# Fitting a minibinder to a bacterial globin

A protein surface that mixes oily and charged side chains poses a chemical problem. A binder must cover the hydrophobic groups closely enough to exclude water, while finding partners for any polar groups it buries. Here the surface belongs to a bacterial globin domain-containing protein, and the binder is a helical minibinder of 64 residues.

Target sequence: MGVSRHPYSSSLPSWANVPIDATAVARLRASFNAFSADGSRLASIFYAKLFERYPGVRTLFPADIRAQEVKLMDSLKAVVEHAEADPKLIEALKALGVRHVKYGAKPEHYPIVCDLLIESMADAAGPAWSVRLAAEWRRALEIVSRIMLAGAASHESSTH

Starting binder: MKLTKEERAVLIDAGGLRNLDYVDINPELYTEEQRAAAEKFIKALASGSDDVVESAEEFYKLIQ

Modelled complex:
């Protein structure tokens, strides 16, 4: 992930006025539709890789991971739909960021999950995968992460 | 057992806590016992408590 790890803007995020390219949005939507045509298979690949690499967290997830897989697919759908810059979606992502900090989330670990998800997409897509599509998914996931971090930072400032 | 910092980050960022989010957002859809277990799990996560695995197991048994 080539994103600056640095603090977000303290006022209006720059992405608020710069939409994702419409053709990139169309490619992301087509990619998600292809993934979701196999139900939750992408999510199954992701959690299999996650538990293989981090076996210590397995017991912190439900024994039947199926519901979790559906929720991951729902989140990816929201990432694709974010391309419209819907104010309600942006506020929901900011609130999620605030809750994640409450659970102990730290921003420096985001690339671990993003990399794992991109690897899983490559496995699921096979020959349909490309360097361009990987970069477009990374950018979309990074934007979501930046919105969540902006929510967390804004909440912390307002509690002073 | 304590989670490493990397394990904790993966748990949170991989959406392992979405059920906790749902309980927080929709408390009326859950029993008092389910909400209490959620609160215990959240506290164990935030504090890095040794009983995080036990509290997770209790919560997931109740949520099924």
């Amino acid at each position: 992930m080539g994103v600056s790890r640095h603090p977000y803007s303290s006022s209006l995020p720059s992405w608020a006025n710069v939409p994702i390219d419409a053709t990139a949005v169309a490619r992301l939507r087509a990619s998600f539709n292809a993934f979701s045509a196999d139900g939750s298979r992408l999510a199954s690949i992701f959690y299999a890789k996650l538990f293989e690499r981090y076996p210590g967290v397995r017991t912190l997830f439900p024994a039947d991971i199926r519901a979790q897989e559906v929720k991951l697919m729902d989140s990816l759908k929201a990432v694709v739909e974010h391309a419209e810059a819907d104010p309600k979606l942006i506020e929901a992502l900011k609130a999620l960021g605030v809750r994640h900090v409450k659970y102990g989330a730290k921003p420096e670990h985001y690339p671990i999950v993003c990399d794992l998800l991109i690897e899983s997409m490559a496995d699921a897509a096979g020959p349909a995968w490309s360097v361009r599509l990987a970069a477009e998914w990374r950018r979309a996931l990074e934007i979501v992460s930046r919105i969540m971090l902006a929510g967390a930072a804004s909440h912390e400032s307002s509690t002073h | 057992m304590k989670l490493t910092k990397e394990e904790r980050a993966v748990l949170i960022d991989a959406g392992g806590l979405r059920n906790l989010d749902y309980v927080d957002i929709n408390p009326e859809l859950y029993t008092e016992e389910q909400r209490a277990a959620a609160e215990k799990f959240i506290k164990a996560l935030a504090s890095g408590s040794d009983d995080v695995v036990e509290s997770a197991e209790e919560f997931y048994k109740l949520i099924q």

All structures and binding effects described here come from computation, not from experiment. Each trial makes one or more substitutions in the parent, the best design so far, and is compared with it.

## Trial 1: tyrosine 60 to lysine

Binder Tyr60, in helix 4, has no assignable contacts because the starting design cannot be placed reliably on the target. Lysine here is predicted to diminish binding. The variant's placement is also uncertain, so contacts offer no explanation.

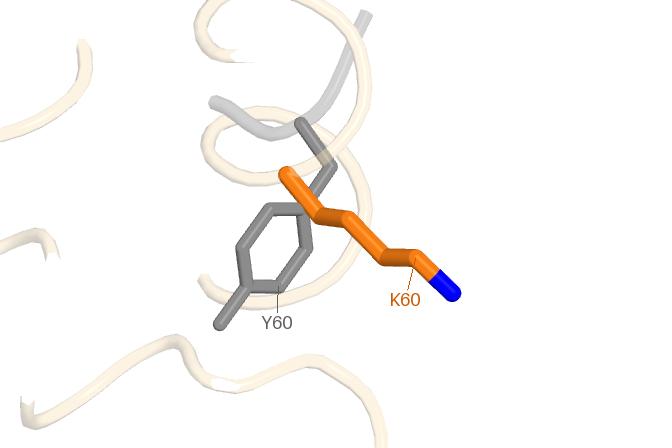
Tyrosine 60 (gray) to lysine (orange), with the old binder laid onto the new pose and no target residue (blue in other close-ups) near enough to draw. Dashes in these pictures mark polar contacts in a single prediction; some don't hold up in repeat predictions, and the text doesn't count them.

## Trial 2: aspartate 13 to methionine

Asp13, in the binder's first helix, likewise has no defined partners. With methionine, the modelled interaction gets stronger, and this variant becomes the parent. The binder now adopts a definite position, with Met13 against target His100, Tyr110 and Val113. A flexible, nonpolar side chain probably suits this pocket better than a carboxylate, which is costly to strip of water.

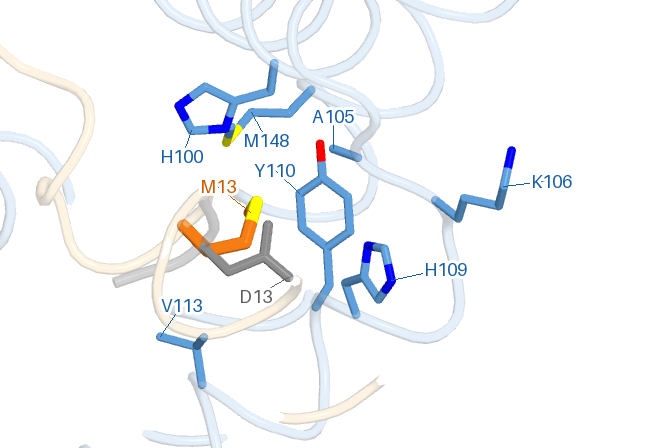
Aspartate 13 to methionine, with target His100, Tyr110 and Val113.

## Trial 3: isoleucine 12 to arginine

The neighbouring binder residue, Ile12, rests on target Tyr103, Gly104 and Ala105. Arginine is expected to reduce affinity. The binder loses its defined placement, perhaps because a long, charged side chain fits poorly against this ring and loop.

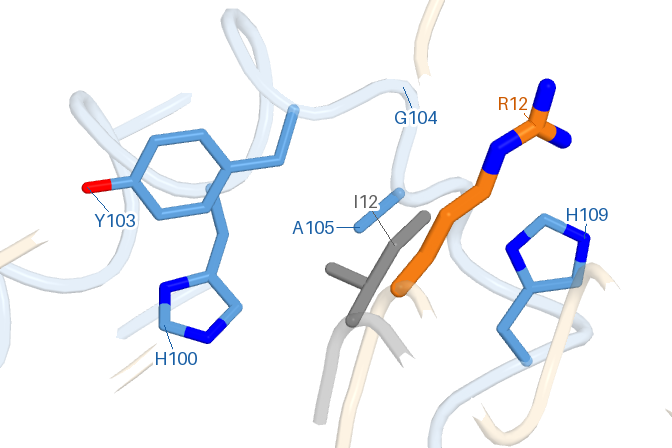
Isoleucine 12 to arginine, with target Tyr103, Gly104 and Ala105.

## Trial 4: aspartate 21 to glutamine

From binder helix 2, Asp21 forms a salt bridge with target Arg99 and hydrogen bonds to Tyr103. The glutamine variant is far less likely to bind, by the model. No reliable arrangement remains. Glutamine can hydrogen bond but is neutral and longer, suggesting that aspartate's charge, short reach or both matter.

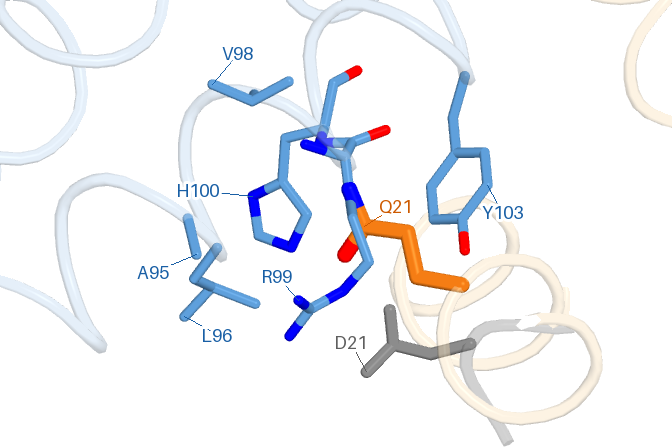
Aspartate 21 to glutamine, laid onto the parent's pose, with target Arg99 and Tyr103.

## Trial 5: alanine 14 to valine and aspartate 24 to tyrosine

Binder Ala14 touches target Phe46 and hydrogen bonds through its backbone to Tyr47, while binder Asp24 pairs with target Lys102. After both substitutions, the modelled interaction gets weaker. Docking becomes uncertain. Crowding at position 14 or a lost salt bridge could be responsible, and the trial cannot separate them.

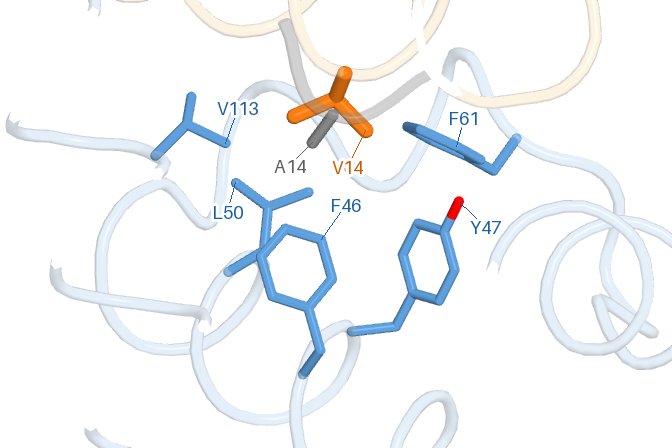
Alanine 14 to valine, with target Phe46, Tyr47 and Phe61.

## Trial 6: glycine 16 to lysine

Gly16, in binder helix 2, only grazes target Leu60, Phe61 and Gln68. Lysine is predicted to diminish binding. The variant finds no dependable position, possibly because there is little room here for a side chain.

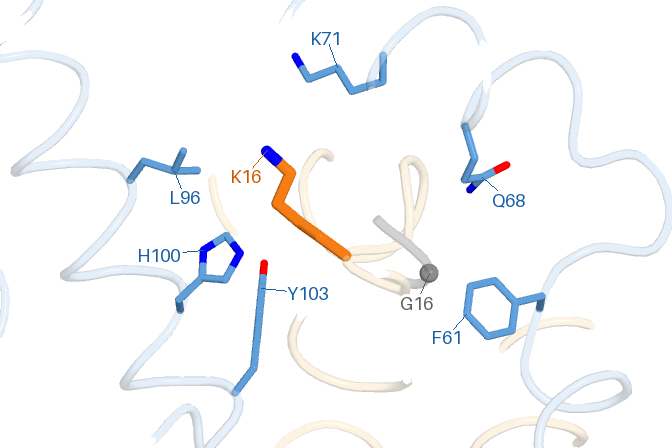
Glycine 16 to lysine, with target Phe61, Gln68 and Lys71.

## Trial 7: methionine 13 to alanine

Binder Met13 lies among target His100, Tyr110 and Val113. Trimming it to alanine is expected to reduce affinity. The defined placement disappears. Since alanine also lacks the original aspartate's charge, methionine's advantage probably involves filling the pocket as well as being neutral.

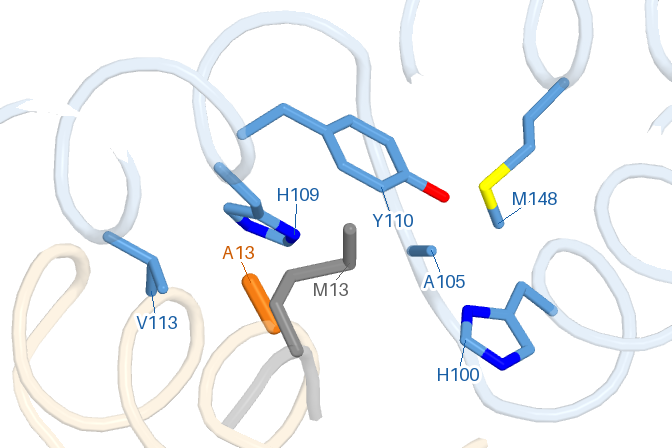
Methionine 13 to alanine, with target His100, Tyr110 and Val113.

## Trial 8: alanine 14 to tyrosine

Binder Ala14, beside target Phe46 and Tyr47, now changes alone. By the model, tyrosine makes the design less likely to bind. The complex is no longer well defined, consistent with a space that admits a methyl group more easily than a ring.

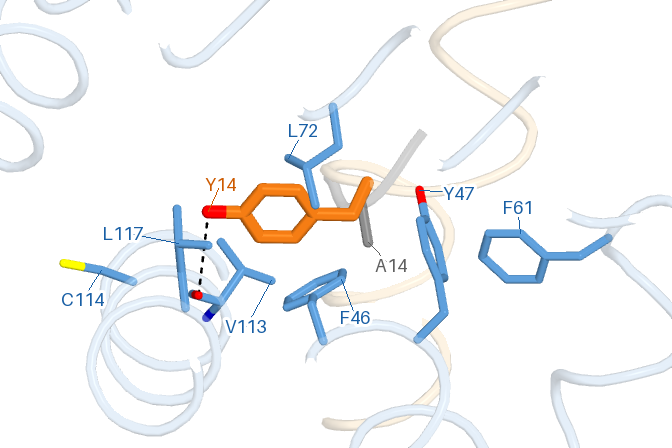
Alanine 14 to tyrosine, with target Phe46, Tyr47 and Val113.

## Trial 9: glutamate 7 to isoleucine and isoleucine 12 to leucine

In binder helix 1, Glu7 lies against target Tyr54 and Val57, and Ile12 against target Tyr103 through Ala105. Together the substitutions are predicted to diminish binding. Neither new residue has trustworthy contacts. Both are hydrophobic, so shape may matter more than oiliness, though their separate effects are unknown.

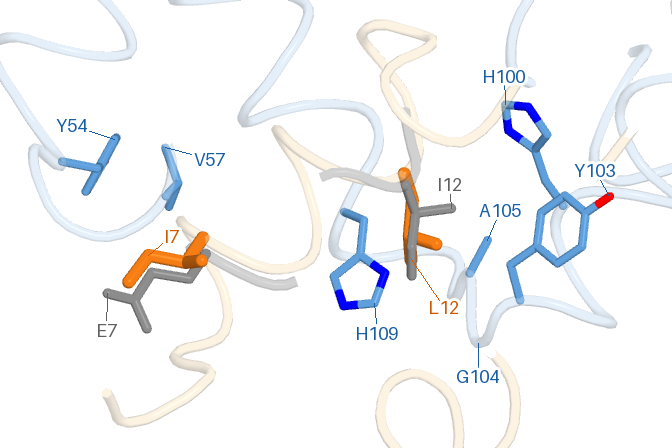
Glutamate 7 to isoleucine and isoleucine 12 to leucine, with target Tyr54, Val57 and Tyr103.

## Trial 10: isoleucine 25 to leucine and tyrosine 60 to lysine

Binder Ile25, in helix 2, touches target Arg99. Binder Tyr60 covers target Leu60, Phe61 and Pro62 and hydrogen bonds to the Leu60 backbone. The modelled interaction gets much stronger, and both substitutions join Met13 in the parent.

Leu25 has no persistent target contact, while Lys60 hydrogen bonds to the backbone of target Thr59 and Phe61. Elsewhere, binder Met13 reaches target His109, and binder Arg18 leaves target Lys71 for Pro62 and Gln68. Lysine's amino group plausibly suits exposed backbone carbonyls. Yet the same substitution was unfavorable in trial 1, on a different parent, and neither change can take sole credit here.

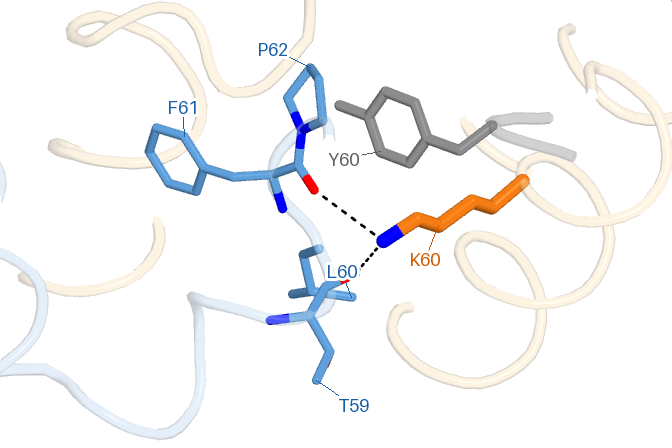
Tyrosine 60 to lysine, with target Thr59, Leu60, Phe61 and Pro62.

## Trial 11: alanine 14 to glutamate and alanine 46 to asparagine

Binder Ala14 now contacts target Phe61 as well as Phe46 and Tyr47. Ala46, in binder helix 3, brushes target Lys102 through Gly104. This pair is expected to reduce affinity sharply.

Glu14 keeps the same neighbours, and Asn46 hydrogen bonds to the backbone of target Val101 and Lys102. However, binder Lys5, Glu6 and Ala9 all lose target Ile112. Burying a carboxylate among aromatic rings may displace helix 1, although Asn46 could contribute.

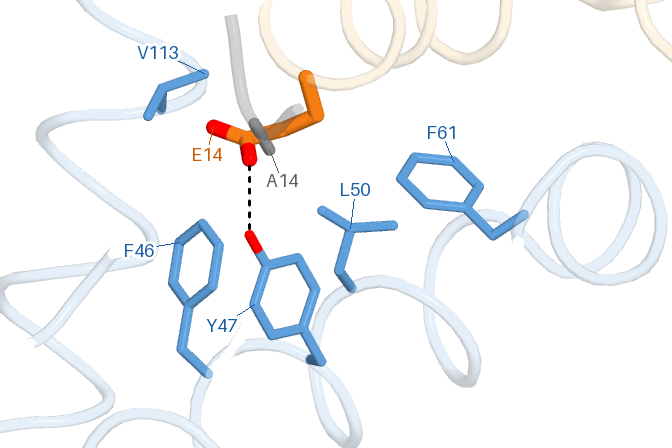
Alanine 14 to glutamate, with target Phe46, Tyr47 and Phe61.

## Trial 12: glutamate 6 to phenylalanine

Early in binder helix 1, Glu6 leans on target Tyr54 and Ile112. With phenylalanine, the modelled interaction gets much weaker. The binder cannot be placed with confidence. Glutamate may offer its methylene groups for packing while keeping its charge in water, an arrangement a rigid ring cannot copy.

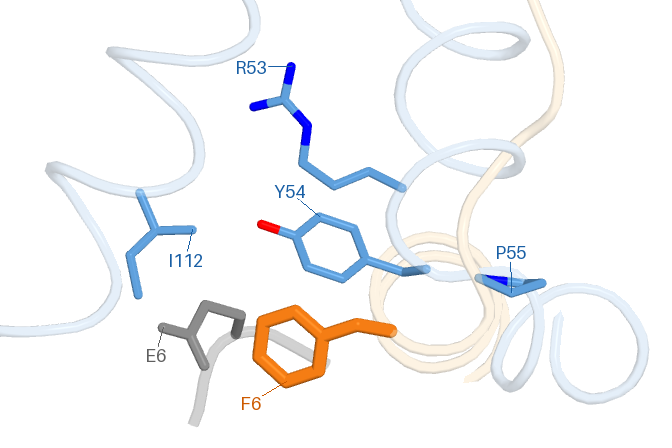
Glutamate 6 to phenylalanine, laid onto the parent's pose, with target Tyr54 and Ile112.

## Trial 13: leucine 3 to asparagine

Leu3, in the binder's opening loop, meets target Leu60. Asparagine is predicted to diminish binding greatly. Placement becomes unreliable, suggesting that this hydrophobic contact helps secure the binder and a polar amide cannot replace it.

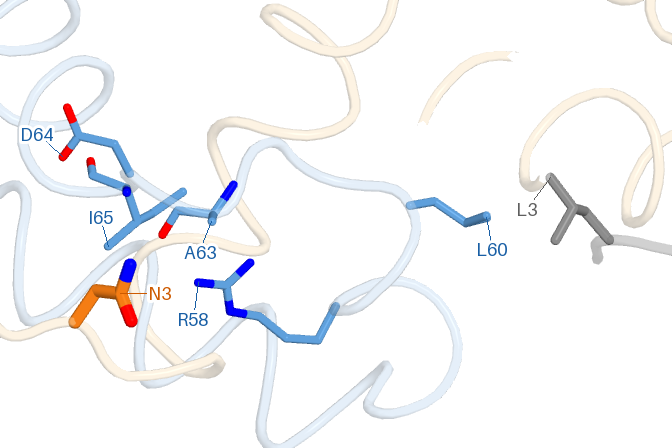
Leucine 3 to asparagine, laid onto the parent's pose, with target Arg58 and Leu60.

## Trial 14: alanine 14 to tyrosine

This substitution returns in the current parent, where Ala14 contacts target Phe46, Tyr47 and Phe61. The variant is far less likely to bind, by the model. Tyr14 touches target Phe46 and Val113, but the hydrogen bond to Tyr47 disappears and helix 1 loses target Ile112. As every larger residue tried here appears in a weaker design, limited space is the likely cause.

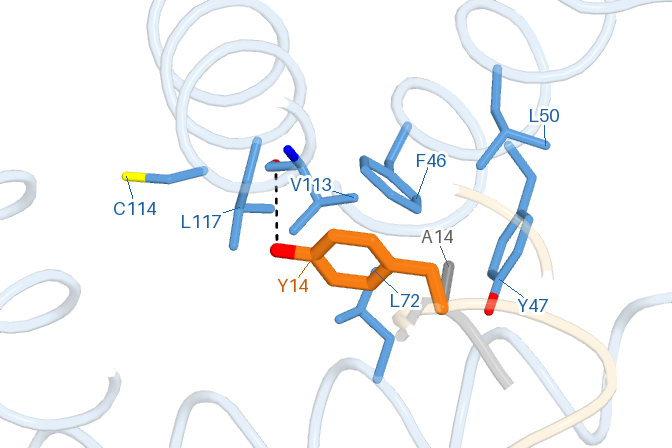
Alanine 14 to tyrosine, with target Phe46, Leu50 and Val113.

## Trial 15: lysine 60 to phenylalanine

Binder Lys60 hydrogen bonds to the backbone of target Thr59 and Phe61. Phenylalanine is expected to reduce affinity substantially. Its ring lies on target Leu60, Phe61 and Pro62, much as tyrosine's did, but cannot donate hydrogen bonds. Binder Arg18 also loses packing against target Pro62 and Gln68. In this parent, polar backbone contacts appear more valuable here than aromatic packing.

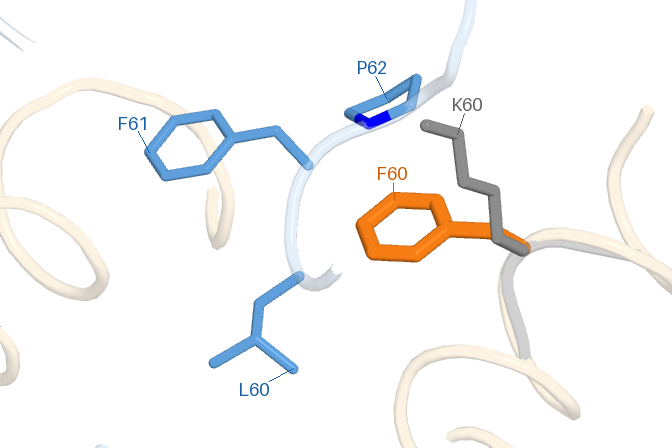
Lysine 60 to phenylalanine, with the old binder laid onto the new pose beside target Leu60, Phe61 and Pro62.

## Trial 16: glycine 16 to isoleucine

Binder Gly16 now skims target Leu60, Phe61 and Pro62. The modelled interaction gets far weaker with isoleucine. Ile16 reaches target Leu96 and His100, but helix 1 again loses target Ile112. Together with the lysine result, this suggests that added bulk shifts the binder at the expense of existing contacts.

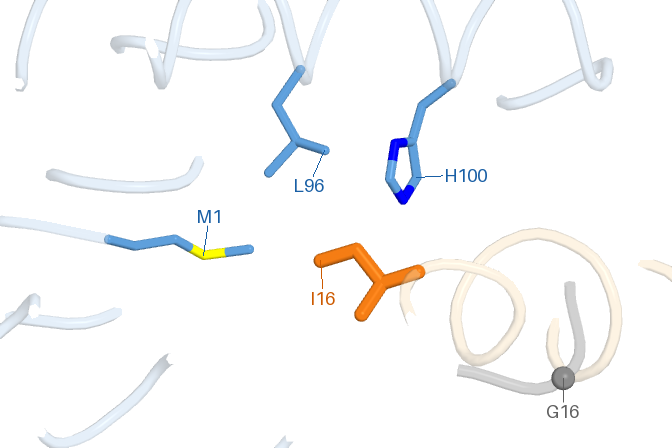
Glycine 16 to isoleucine, with the old binder laid onto the new pose beside target Leu96 and His100.

## Trial 17: arginine 8 to tyrosine

Arg8, in binder helix 1, makes only glancing contact with target Tyr103, Gly104 and His109. Tyrosine is predicted to boost binding and is kept. Tyr8 merely brushes target His109, while binder Leu25 gains contact with target Arg99. These small changes do not clearly explain the gain.

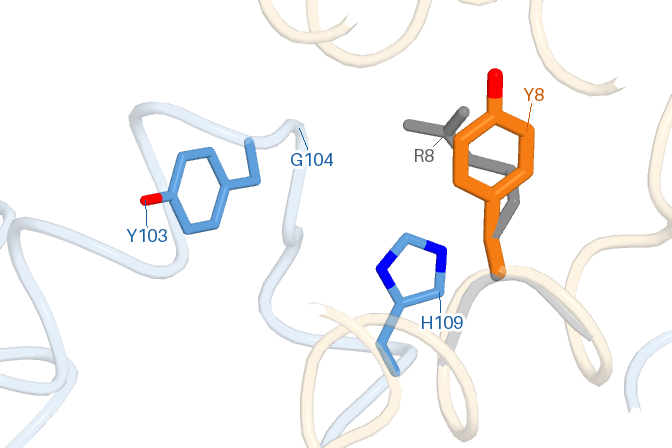
Arginine 8 to tyrosine, with target Tyr103, Gly104 and His109.

## The resulting design and what the target wants

The best design comes from trial 17 and carries Tyr8, Met13, Leu25 and Lys60. Its modelled interaction is much stronger than that of the starting design.

Final binder: MKLTKEEYAVLIMAGGLRNLDYVDLNPELYTEEQRAAAEKFIKALASGSDDVVESAEEFKKLIQ

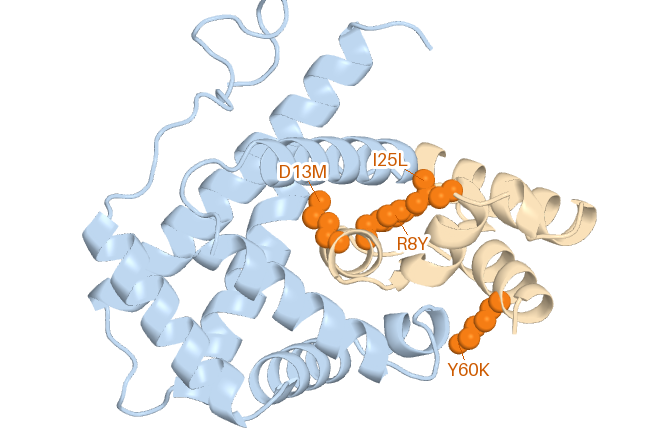
The whole final complex, with the target pale blue, the binder pale orange and side chains that differ from the start as orange spheres.

The predictions favor a closely seated first helix. Binder position 13 wants a long, nonpolar side chain such as methionine against target His100, His109, Tyr110 and Val113. Around it, binder Ile12 covers target Tyr103 through Ala105, binder Leu3 meets target Leu60, and binder Glu6 lies against target Tyr54 and Ile112. Positions 14 and 16 do best as alanine and glycine.

Among polar contacts, the predictions favor binder Asp21 opposite target Arg99 and Tyr103 and, alongside Met13 and Leu25, binder Lys60 donating hydrogen bonds to the target backbone. They disfavor charge at positions 12 and 13, a polar amide at 3, phenylalanine at 6 or 60, and bulk at 14 or 16, where new local contacts can come at the cost of helix 1's hold on target Ile112.